# A designed minibinder for a YhcG N-terminal domain-containing protein

The target is a bacterial YhcG N-terminal domain-containing protein.

Target sequence: METNEKMKSFDEIVALIDNARNNAIKKANEELIMLYWNVGQYISQKVAAAEWGDSIVDELADFIKSNYPKIKGFNRRRLYRMKQFYETYKDNEFVSPLVTQISWTNHLTILSKTKSMEEKELRLLKK

Starting binder sequence: RRRDDDDDDDDDDDADALLEEIKRELSGAPSLSDFRFVFIQFAIEIILSDDDFPDDLFPREAELFKRAYERLRRRESQ

Here is the predicted structure of the unmutated complex.
Amino acid sequence: METNEKMKSFDEIVALIDNARNNAIKKANEELIMLYWNVGQYISQKVAAAEWGDSIVDELADFIKSNYPKIKGFNRRRLYRMKQFYETYKDNEFVSPLVTQISWTNHLTILSKTKSMEEKELRLLKK
Amino acid sequence: RRRDDDDDDDDDDDADALLEEIKRELSGAPSLSDFRFVFIQFAIEIILSDDDFPDDLFPREAELFKRAYERLRRRESQ
Repeated sequence: METNEKMKSFDEIVALIDNARNNAIKKANEELIMLYWNVGQYISQKVAAAEWGDSIVDELADFIKSNYPKIKGFNRRRLYRMKQFYETYKDNEFVSPLVTQISWTNHLTILSKTKSMEEKELRLLKK
Repeated sequence: RRRDDDDDDDDDDDADALLEEIKRELSGAPSLSDFRFVFIQFAIEIILSDDDFPDDLFPREAELFKRAYERLRRRESQ
């Protein structure tokens, strides 16, 4: 029946949509966690070196809000959690490779423009 | 009915419970990539939340994820 064939084709289109959406979400989450790790690392290292005081997270949040208003979502609470995230996991042998390997691969892929970021990440993870 | 305690013996059931929940959500046996995806999603949700959380939330959840994955890996190797 033509109706059954049409419904099978619709299911295939829905599967394509779902796969594309899931891939986009996965890529976006990987970029976000790398961003949060890098920001947290920078703050943590500056505070540890005594270059920045304990109030620096408040000062940074205010600086971003006042001088870069198009950058949303970097209030004091979130900046502090980024710092905690890095400090908690920097020496965790299970978590640290999951985050840092993504960061290095994405950086190299963007600069090279030779292969998709997904393909390079898959090769580094080795299955 | 009890508080969902499958085994009444020890504190180690939390890792097994996490593994079973991940299996349910993924409709199959989780891989390292699946654990990584779930952990990353969890970490983002915590960072972005307006709720207050205890200071040990991240280390506790990371250790739980590690233990759950190690148990899955051992069972698949048997």

All structures and binding effects here are model predictions, and experiments might show otherwise.

## 1. F39A, A43V and F58S

The starting binder is the first reference. Its Phe39, Ala43 and Phe58 all rest against target Phe85, and both phenylalanines also reach Tyr89. Consider F39A, A43V and F58S: together they are predicted to hurt binding severely. No reliable complex emerges, plausibly because two rings leave an aromatic patch.

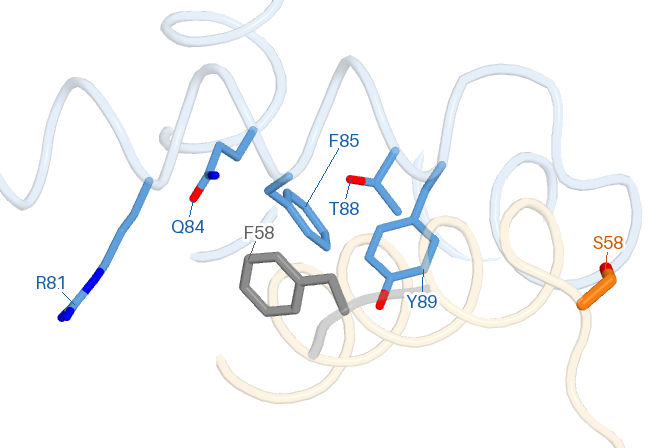
F58S overlaid on the reference pose near target Phe85, Thr88 and Tyr89, with the old side chain gray, the new one orange and target residues blue. In every panel, a dashed line is a polar contact in that particular model; the description keeps to bonds found in a majority of the models.

## 2. I40L

Binder Ile40, on helix 2, lies against target Asn29 and Ile33. The predicted outcome of I40L is a loss of affinity. The binding mode becomes uncertain. Leucine is equally large and hydrophobic but branches differently, so shape probably matters here.

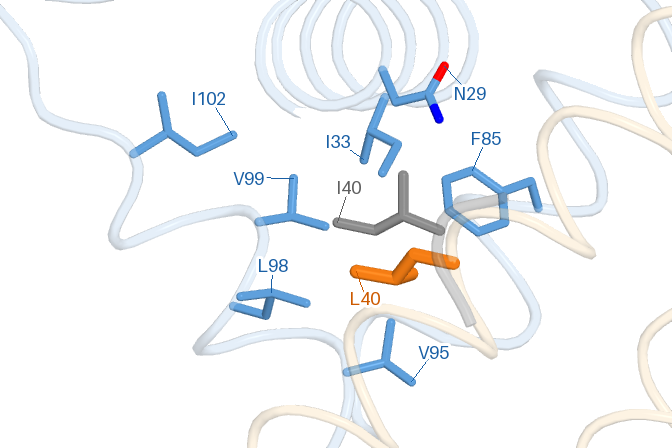
I40L with target Asn29, Ile33 and Leu98.

## 3. P59E

Binder Pro59, in helix 3, touches target Thr88. With P59E, predicted affinity rises, and this design becomes the reference. Glu59 still meets Thr88, while binder Glu61 gains a hydrogen bond to target Tyr89. Binder Phe39 and Arg36 make new contacts with target Leu98, though Arg36 leaves Ile102. Replacing the rigid proline may let the helices settle differently.

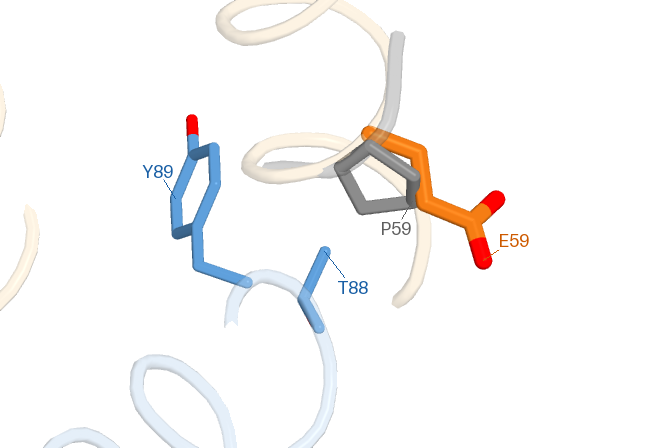
P59E with target Thr88 and Tyr89.

## 4. D51W, D55Y and F58R

Binder loop residues Asp51 and Asp55 form backbone hydrogen bonds with target Arg81 and Gln84, while Phe58 covers Phe85 and Tyr89. The D51W, D55Y and F58R design performs far worse than the reference in prediction. It has no dependable pose. Putting a charge on the aromatic patch is one possible cause.

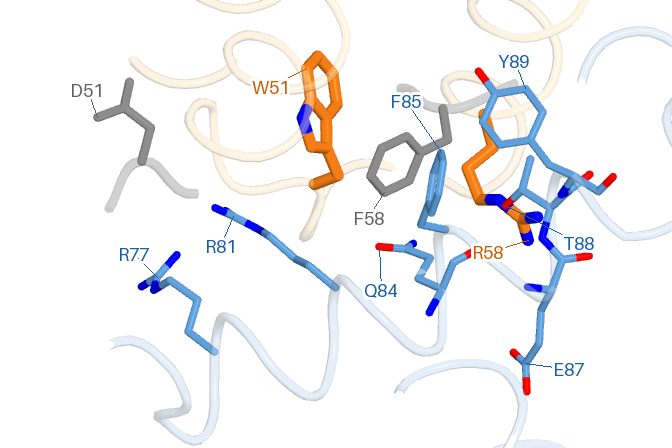
F58R and D51W overlaid on the reference pose near target Arg81, Phe85 and Tyr89.

## 5. D51E, E59I and A62E

Binder Asp51 has a backbone bond with target Arg81, Glu59 touches Thr88, and Ala62 sits against Tyr89. Carrying D51E, E59I and A62E, the binder is expected to attach much less firmly. Its placement is unresolved. Glutamate may be too large and polar for the space beside Tyr89.

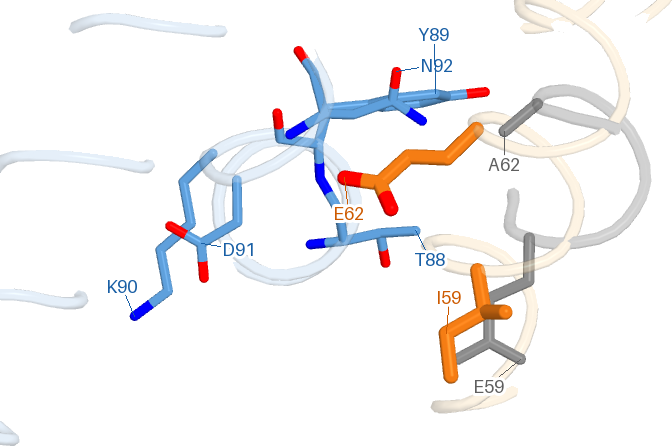
A62E and E59I overlaid on the reference pose near target Thr88 and Tyr89.

## 6. F65Y

Binder Phe65, in helix 3, grazes target Phe94. Adding a hydroxyl through F65Y hurts predicted binding. Tyrosine makes the same light contact, but binder Glu61 loses its hydrogen bond to target Tyr89. That loss may explain the decline, though its cause is unclear.

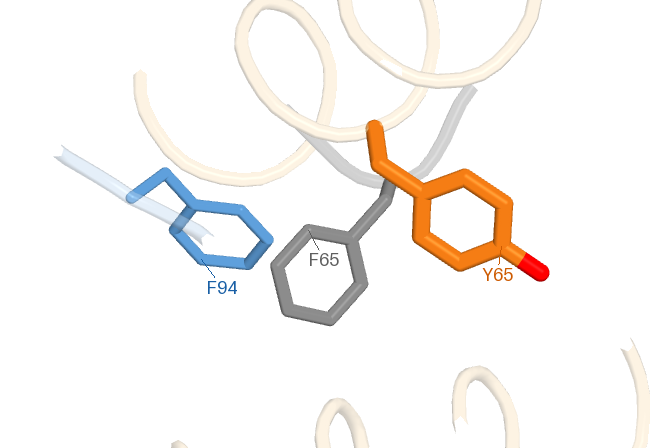
F65Y with target Phe94.

## 7. D50L, D52Y and F58I

Binder Asp50 and Asp52 engage target Arg77 by a backbone hydrogen bond and a salt bridge, respectively, and Phe58 lies on Phe85. For D50L, D52Y and F58I, the prediction is a large loss of affinity. No convincing complex forms. The loop loses acidity beside an arginine, and isoleucine may substitute poorly for a ring.

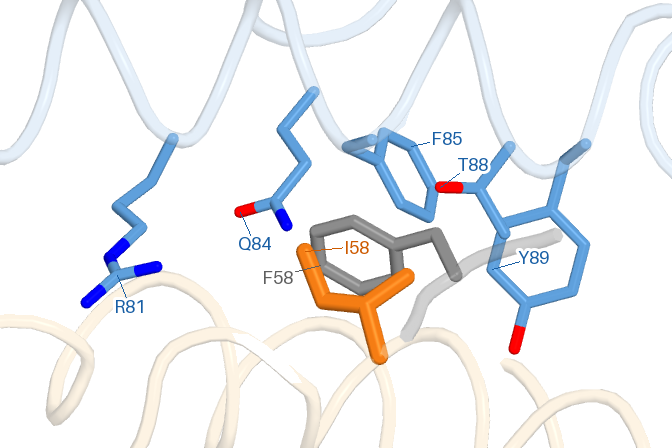
F58I with target Phe85, Thr88 and Tyr89.

## 8. F39Y, I47S and F65L

Binder Phe39 contacts target Tyr89 and Leu98, Ile47 nestles among Tyr36, Arg81, Met82 and Phe85, and Phe65 brushes Phe94. With F39Y, I47S and F65L, computed affinity falls steeply. The pose is uncertain. Serine would leave the largely hydrophobic site around position 47 underfilled, a likely contributor.

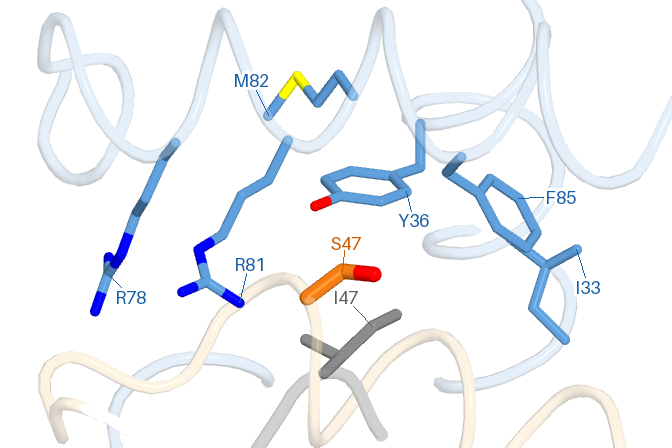
I47S with target Tyr36, Arg81, Met82 and Phe85.

## 9. L48F, D52G and E61K

Binder Leu48 leans on target Tyr36 and Arg78, Asp52 pairs with Arg77, and Glu61 bonds to Tyr89. The L48F, D52G and E61K design is predicted to fare far worse than the reference. It cannot be placed reliably. Extra bulk at 48 or reversed charge at 61 could be responsible.

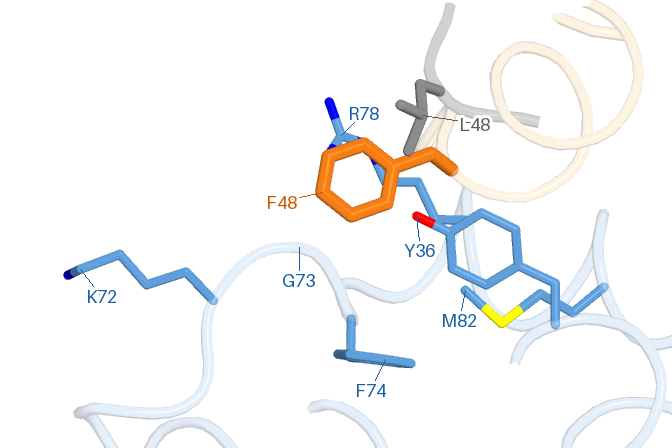
L48F overlaid on the reference pose near target Tyr36 and Arg78.

## 10. F37W, D55Y and E61R

Binder Phe37 touches target Ile25 and Lys26, Asp55 has a backbone bond with Gln84, and Glu61 bonds to Tyr89. Carrying F37W, D55Y and E61R, the binder is predicted to hold less firmly. Trp37 contacts target Lys26, Asn29 and Glu30, Tyr55 rests on Gln84, and Arg61 finds no lasting partner. The new packing apparently does not repay the lost hydrogen bonds.

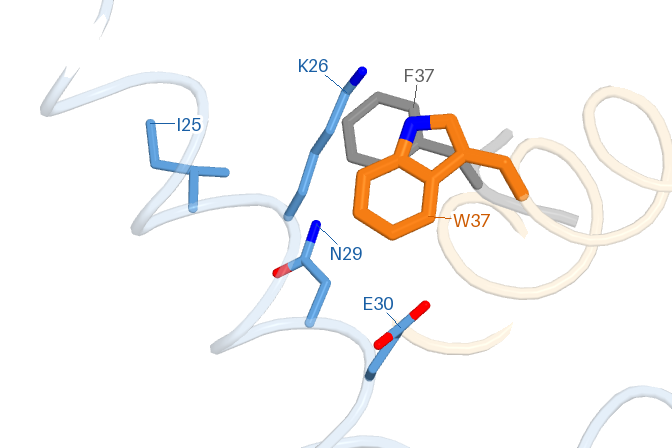
F37W with target Ile25, Lys26, Asn29 and Glu30.

## 11. A43S, L48D and D52P

Binder Ala43 touches target Phe85, Leu48 meets Tyr36 and Arg78, and Asp52 pairs with Arg77. Take A43S, L48D and D52P: the combination helps predicted binding and becomes the reference.

Asp48 keeps leucine's contacts while adding a hydrogen bond to target Tyr36 and a salt bridge to Arg78. Ser43 stays on Phe85, joined by binder Phe39. Pro52 only skims target Arg81, so the Arg77 salt bridge is dispensable in this combination. A carboxylate suits both partners at 48 and probably contributes, although it is not tested alone.

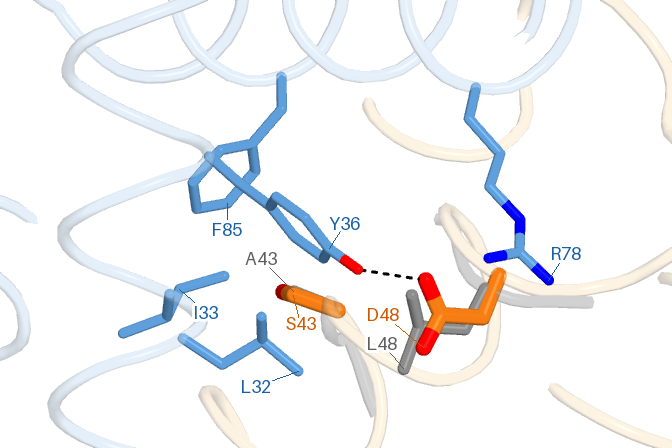
L48D and A43S near target Tyr36, Arg78 and Phe85, with the previous binder overlaid on the new pose.

## 12. S43W, E59N and R73N

Binder Ser43 sits against target Phe85, Glu59 grazes Thr88, and Arg73 has no stable partner. The computed outcome of S43W, E59N and R73N is a large loss of affinity.

Trp43 touches target Phe85 and hydrogen-bonds to Tyr89, while neither asparagine makes a lasting contact. Binder Asp48 loses its salt bridge to target Arg78, which pairs with Asp50 instead, and binder Ile44 leaves target Tyr36. The bulky indole may displace helix 2.

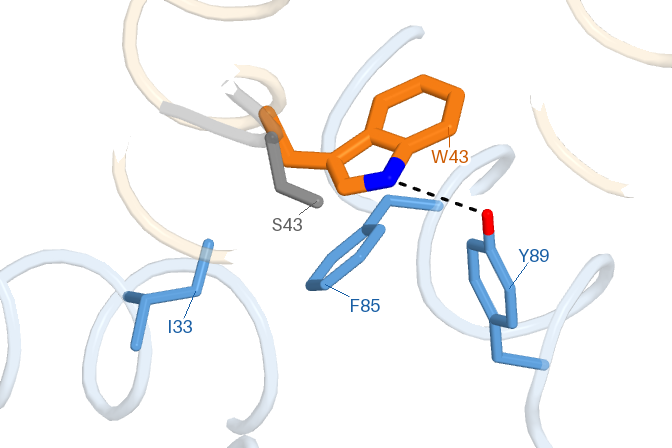
S43W with target Ile33, Phe85 and Tyr89.

## 13. F37Q, I40V and I46D

Along binder helix 2, Phe37 touches target Lys26, Ile40 meets Asn29 and Ile33, and Ile46 has a backbone bond with Arg81. With F37Q, I40V and I46D, predicted affinity drops sharply. No trustworthy pose results. Each mutation removes hydrophobic surface, which may weaken the interface or the binder's fold.

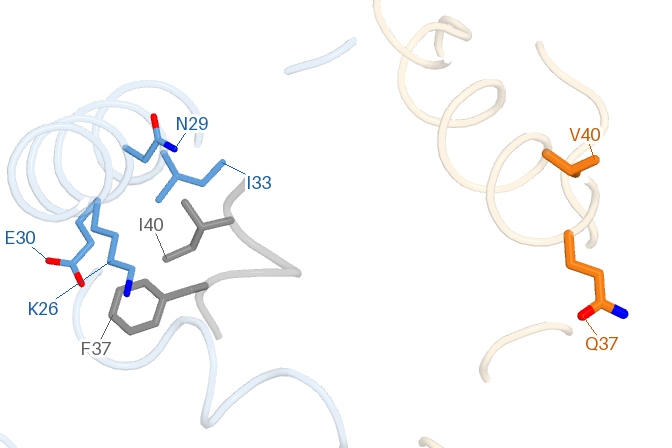
I40V and F37Q overlaid on the reference pose near target Lys26, Asn29 and Ile33.

## 14. D12E, R36N and K66T

Binder Asp12, in helix 1, has no steady target contact. Arg36 pairs with target Glu30 and both touches and hydrogen-bonds to Leu98, while Lys66 lies on Phe94. The D12E, R36N and K66T design outperforms the reference in prediction and replaces it.

Glu12 remains unengaged, Asn36 keeps only the Leu98 packing, and Thr66 hydrogen-bonds to target Asn92. Binder Arg73 gains a salt bridge to target Glu93, and Phe37 and Ile40 reach Ile25 and Leu98, respectively. Some contacts lapse, including binder Phe58's backbone bond with target Tyr89. Shorter side chains may allow a better fit, but no single mutation can be credited.

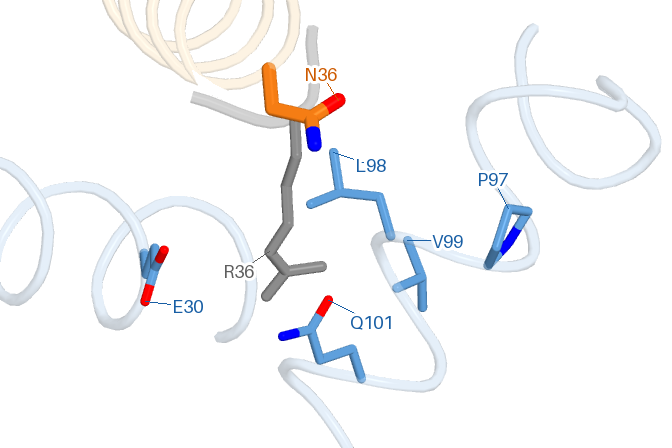
R36N with target Glu30 and Leu98.

## 15. F53N, F58A and E61L

Binder Phe53 brushes target Arg81, Phe58 spans Arg81, Gln84, Phe85 and Thr88, and Glu61 bonds to Tyr89. Carrying F53N, F58A and E61L, the binder is expected to attach far more weakly. Its position is uncertain. Alanine cannot cover the ring's footprint, nor can leucine accept the hydrogen bond, and both probably matter.

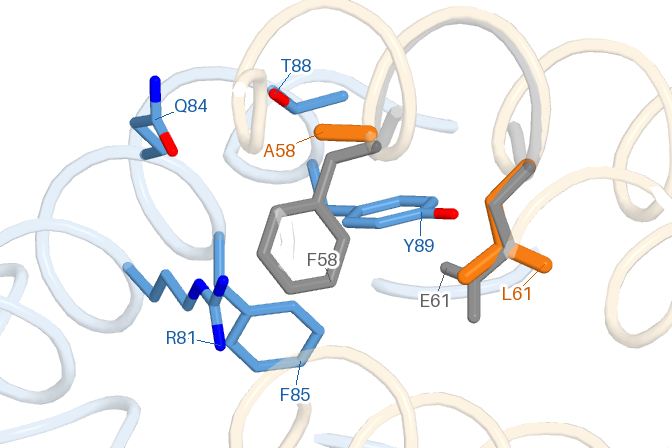
F58A and E61L overlaid on the reference pose near target Phe85 and Tyr89.

## 16. F39W, E59D and Y69H

Binder Phe39 is surrounded by target Phe85, Tyr89, Phe94, Val95 and Leu98. Glu59 grazes target Thr88, and Tyr69 rests on Glu93 and Phe94. Together, F39W, E59D and Y69H hurt predicted binding badly. No reliable arrangement appears. Designs with alanine or tyrosine at 39 also suffer, suggesting a site fitted to phenylalanine, though all carry other mutations.

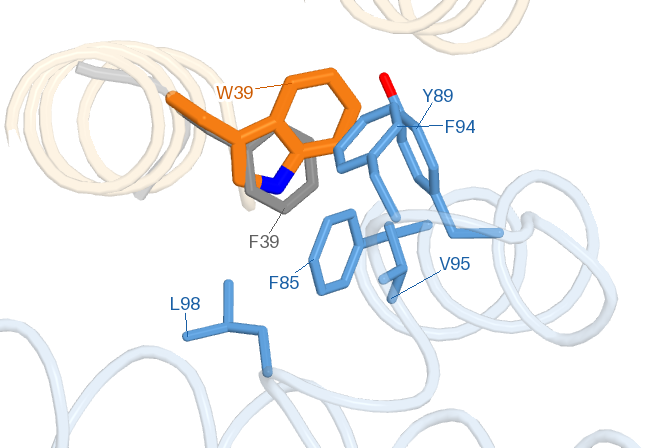
F39W overlaid on the reference pose near target Phe85, Tyr89, Phe94 and Leu98.

## 17. D51T, F58I and E61D

Binder Asp51 has a backbone bond with target Arg81, Phe58 covers Phe85 and its neighbors, and Glu61 bonds to Tyr89. For D51T, F58I and E61D, the predicted outcome is a large loss of affinity. The complex is poorly defined. The ring is missing again, and aspartate may be too short to reach Tyr89.

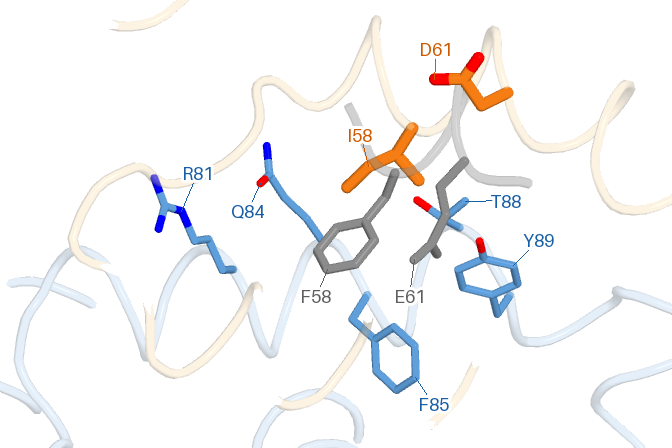
F58I and E61D overlaid on the reference pose near target Phe85 and Tyr89.

## What the target wants from a binder

Design 14 is the best overall, with a confidently modelled interface and predicted binding far better than at the start. It carries D12E, R36N, A43S, L48D, D52P, P59E and K66T.

Final binder sequence: RRRDDDDDDDDEDDADALLEEIKRELSGAPSLSDFNFVFIQFSIEIIDSDDPFPDDLFEREAELFTRAYERLRRRESQ

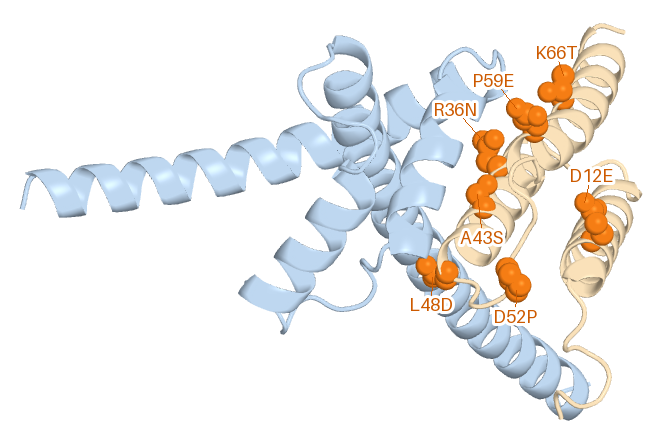
The final complex, with the target pale blue, the binder pale orange and side chains that differ from the start as orange spheres.

The predictions favor closely fitted hydrophobic side chains at the center. Binder Phe39 and Phe58 flank target Phe85, Ile40 and Ile44 meet Asn29 and Ile33, and Ile47 fills the site beside Tyr36 and Met82. Position 43 appears to need a small residue such as serine or alanine. Along helix 3, Ala62 sits against target Tyr89, and Phe65 and Tyr69 cover Phe94.

Around this center, the predictions favor polar partners: binder Asp48 for target Tyr36 and Arg78, Glu61 for Tyr89, Thr66 for Asn92 and Arg73 for Glu93. The loop after helix 2 adds backbone hydrogen bonds with target Arg77, Arg81 and Gln84. Glutamate is preferred to proline at binder position 59, probably for indirect reasons.

The predictions argue against leucine at 40 and tyrosine at 65, each tested alone. On the weaker evidence of combined mutations, they also discourage replacing binder Phe39, Ile47, Asp51, Phe58 or Glu61, and adding bulk at 43 or 62.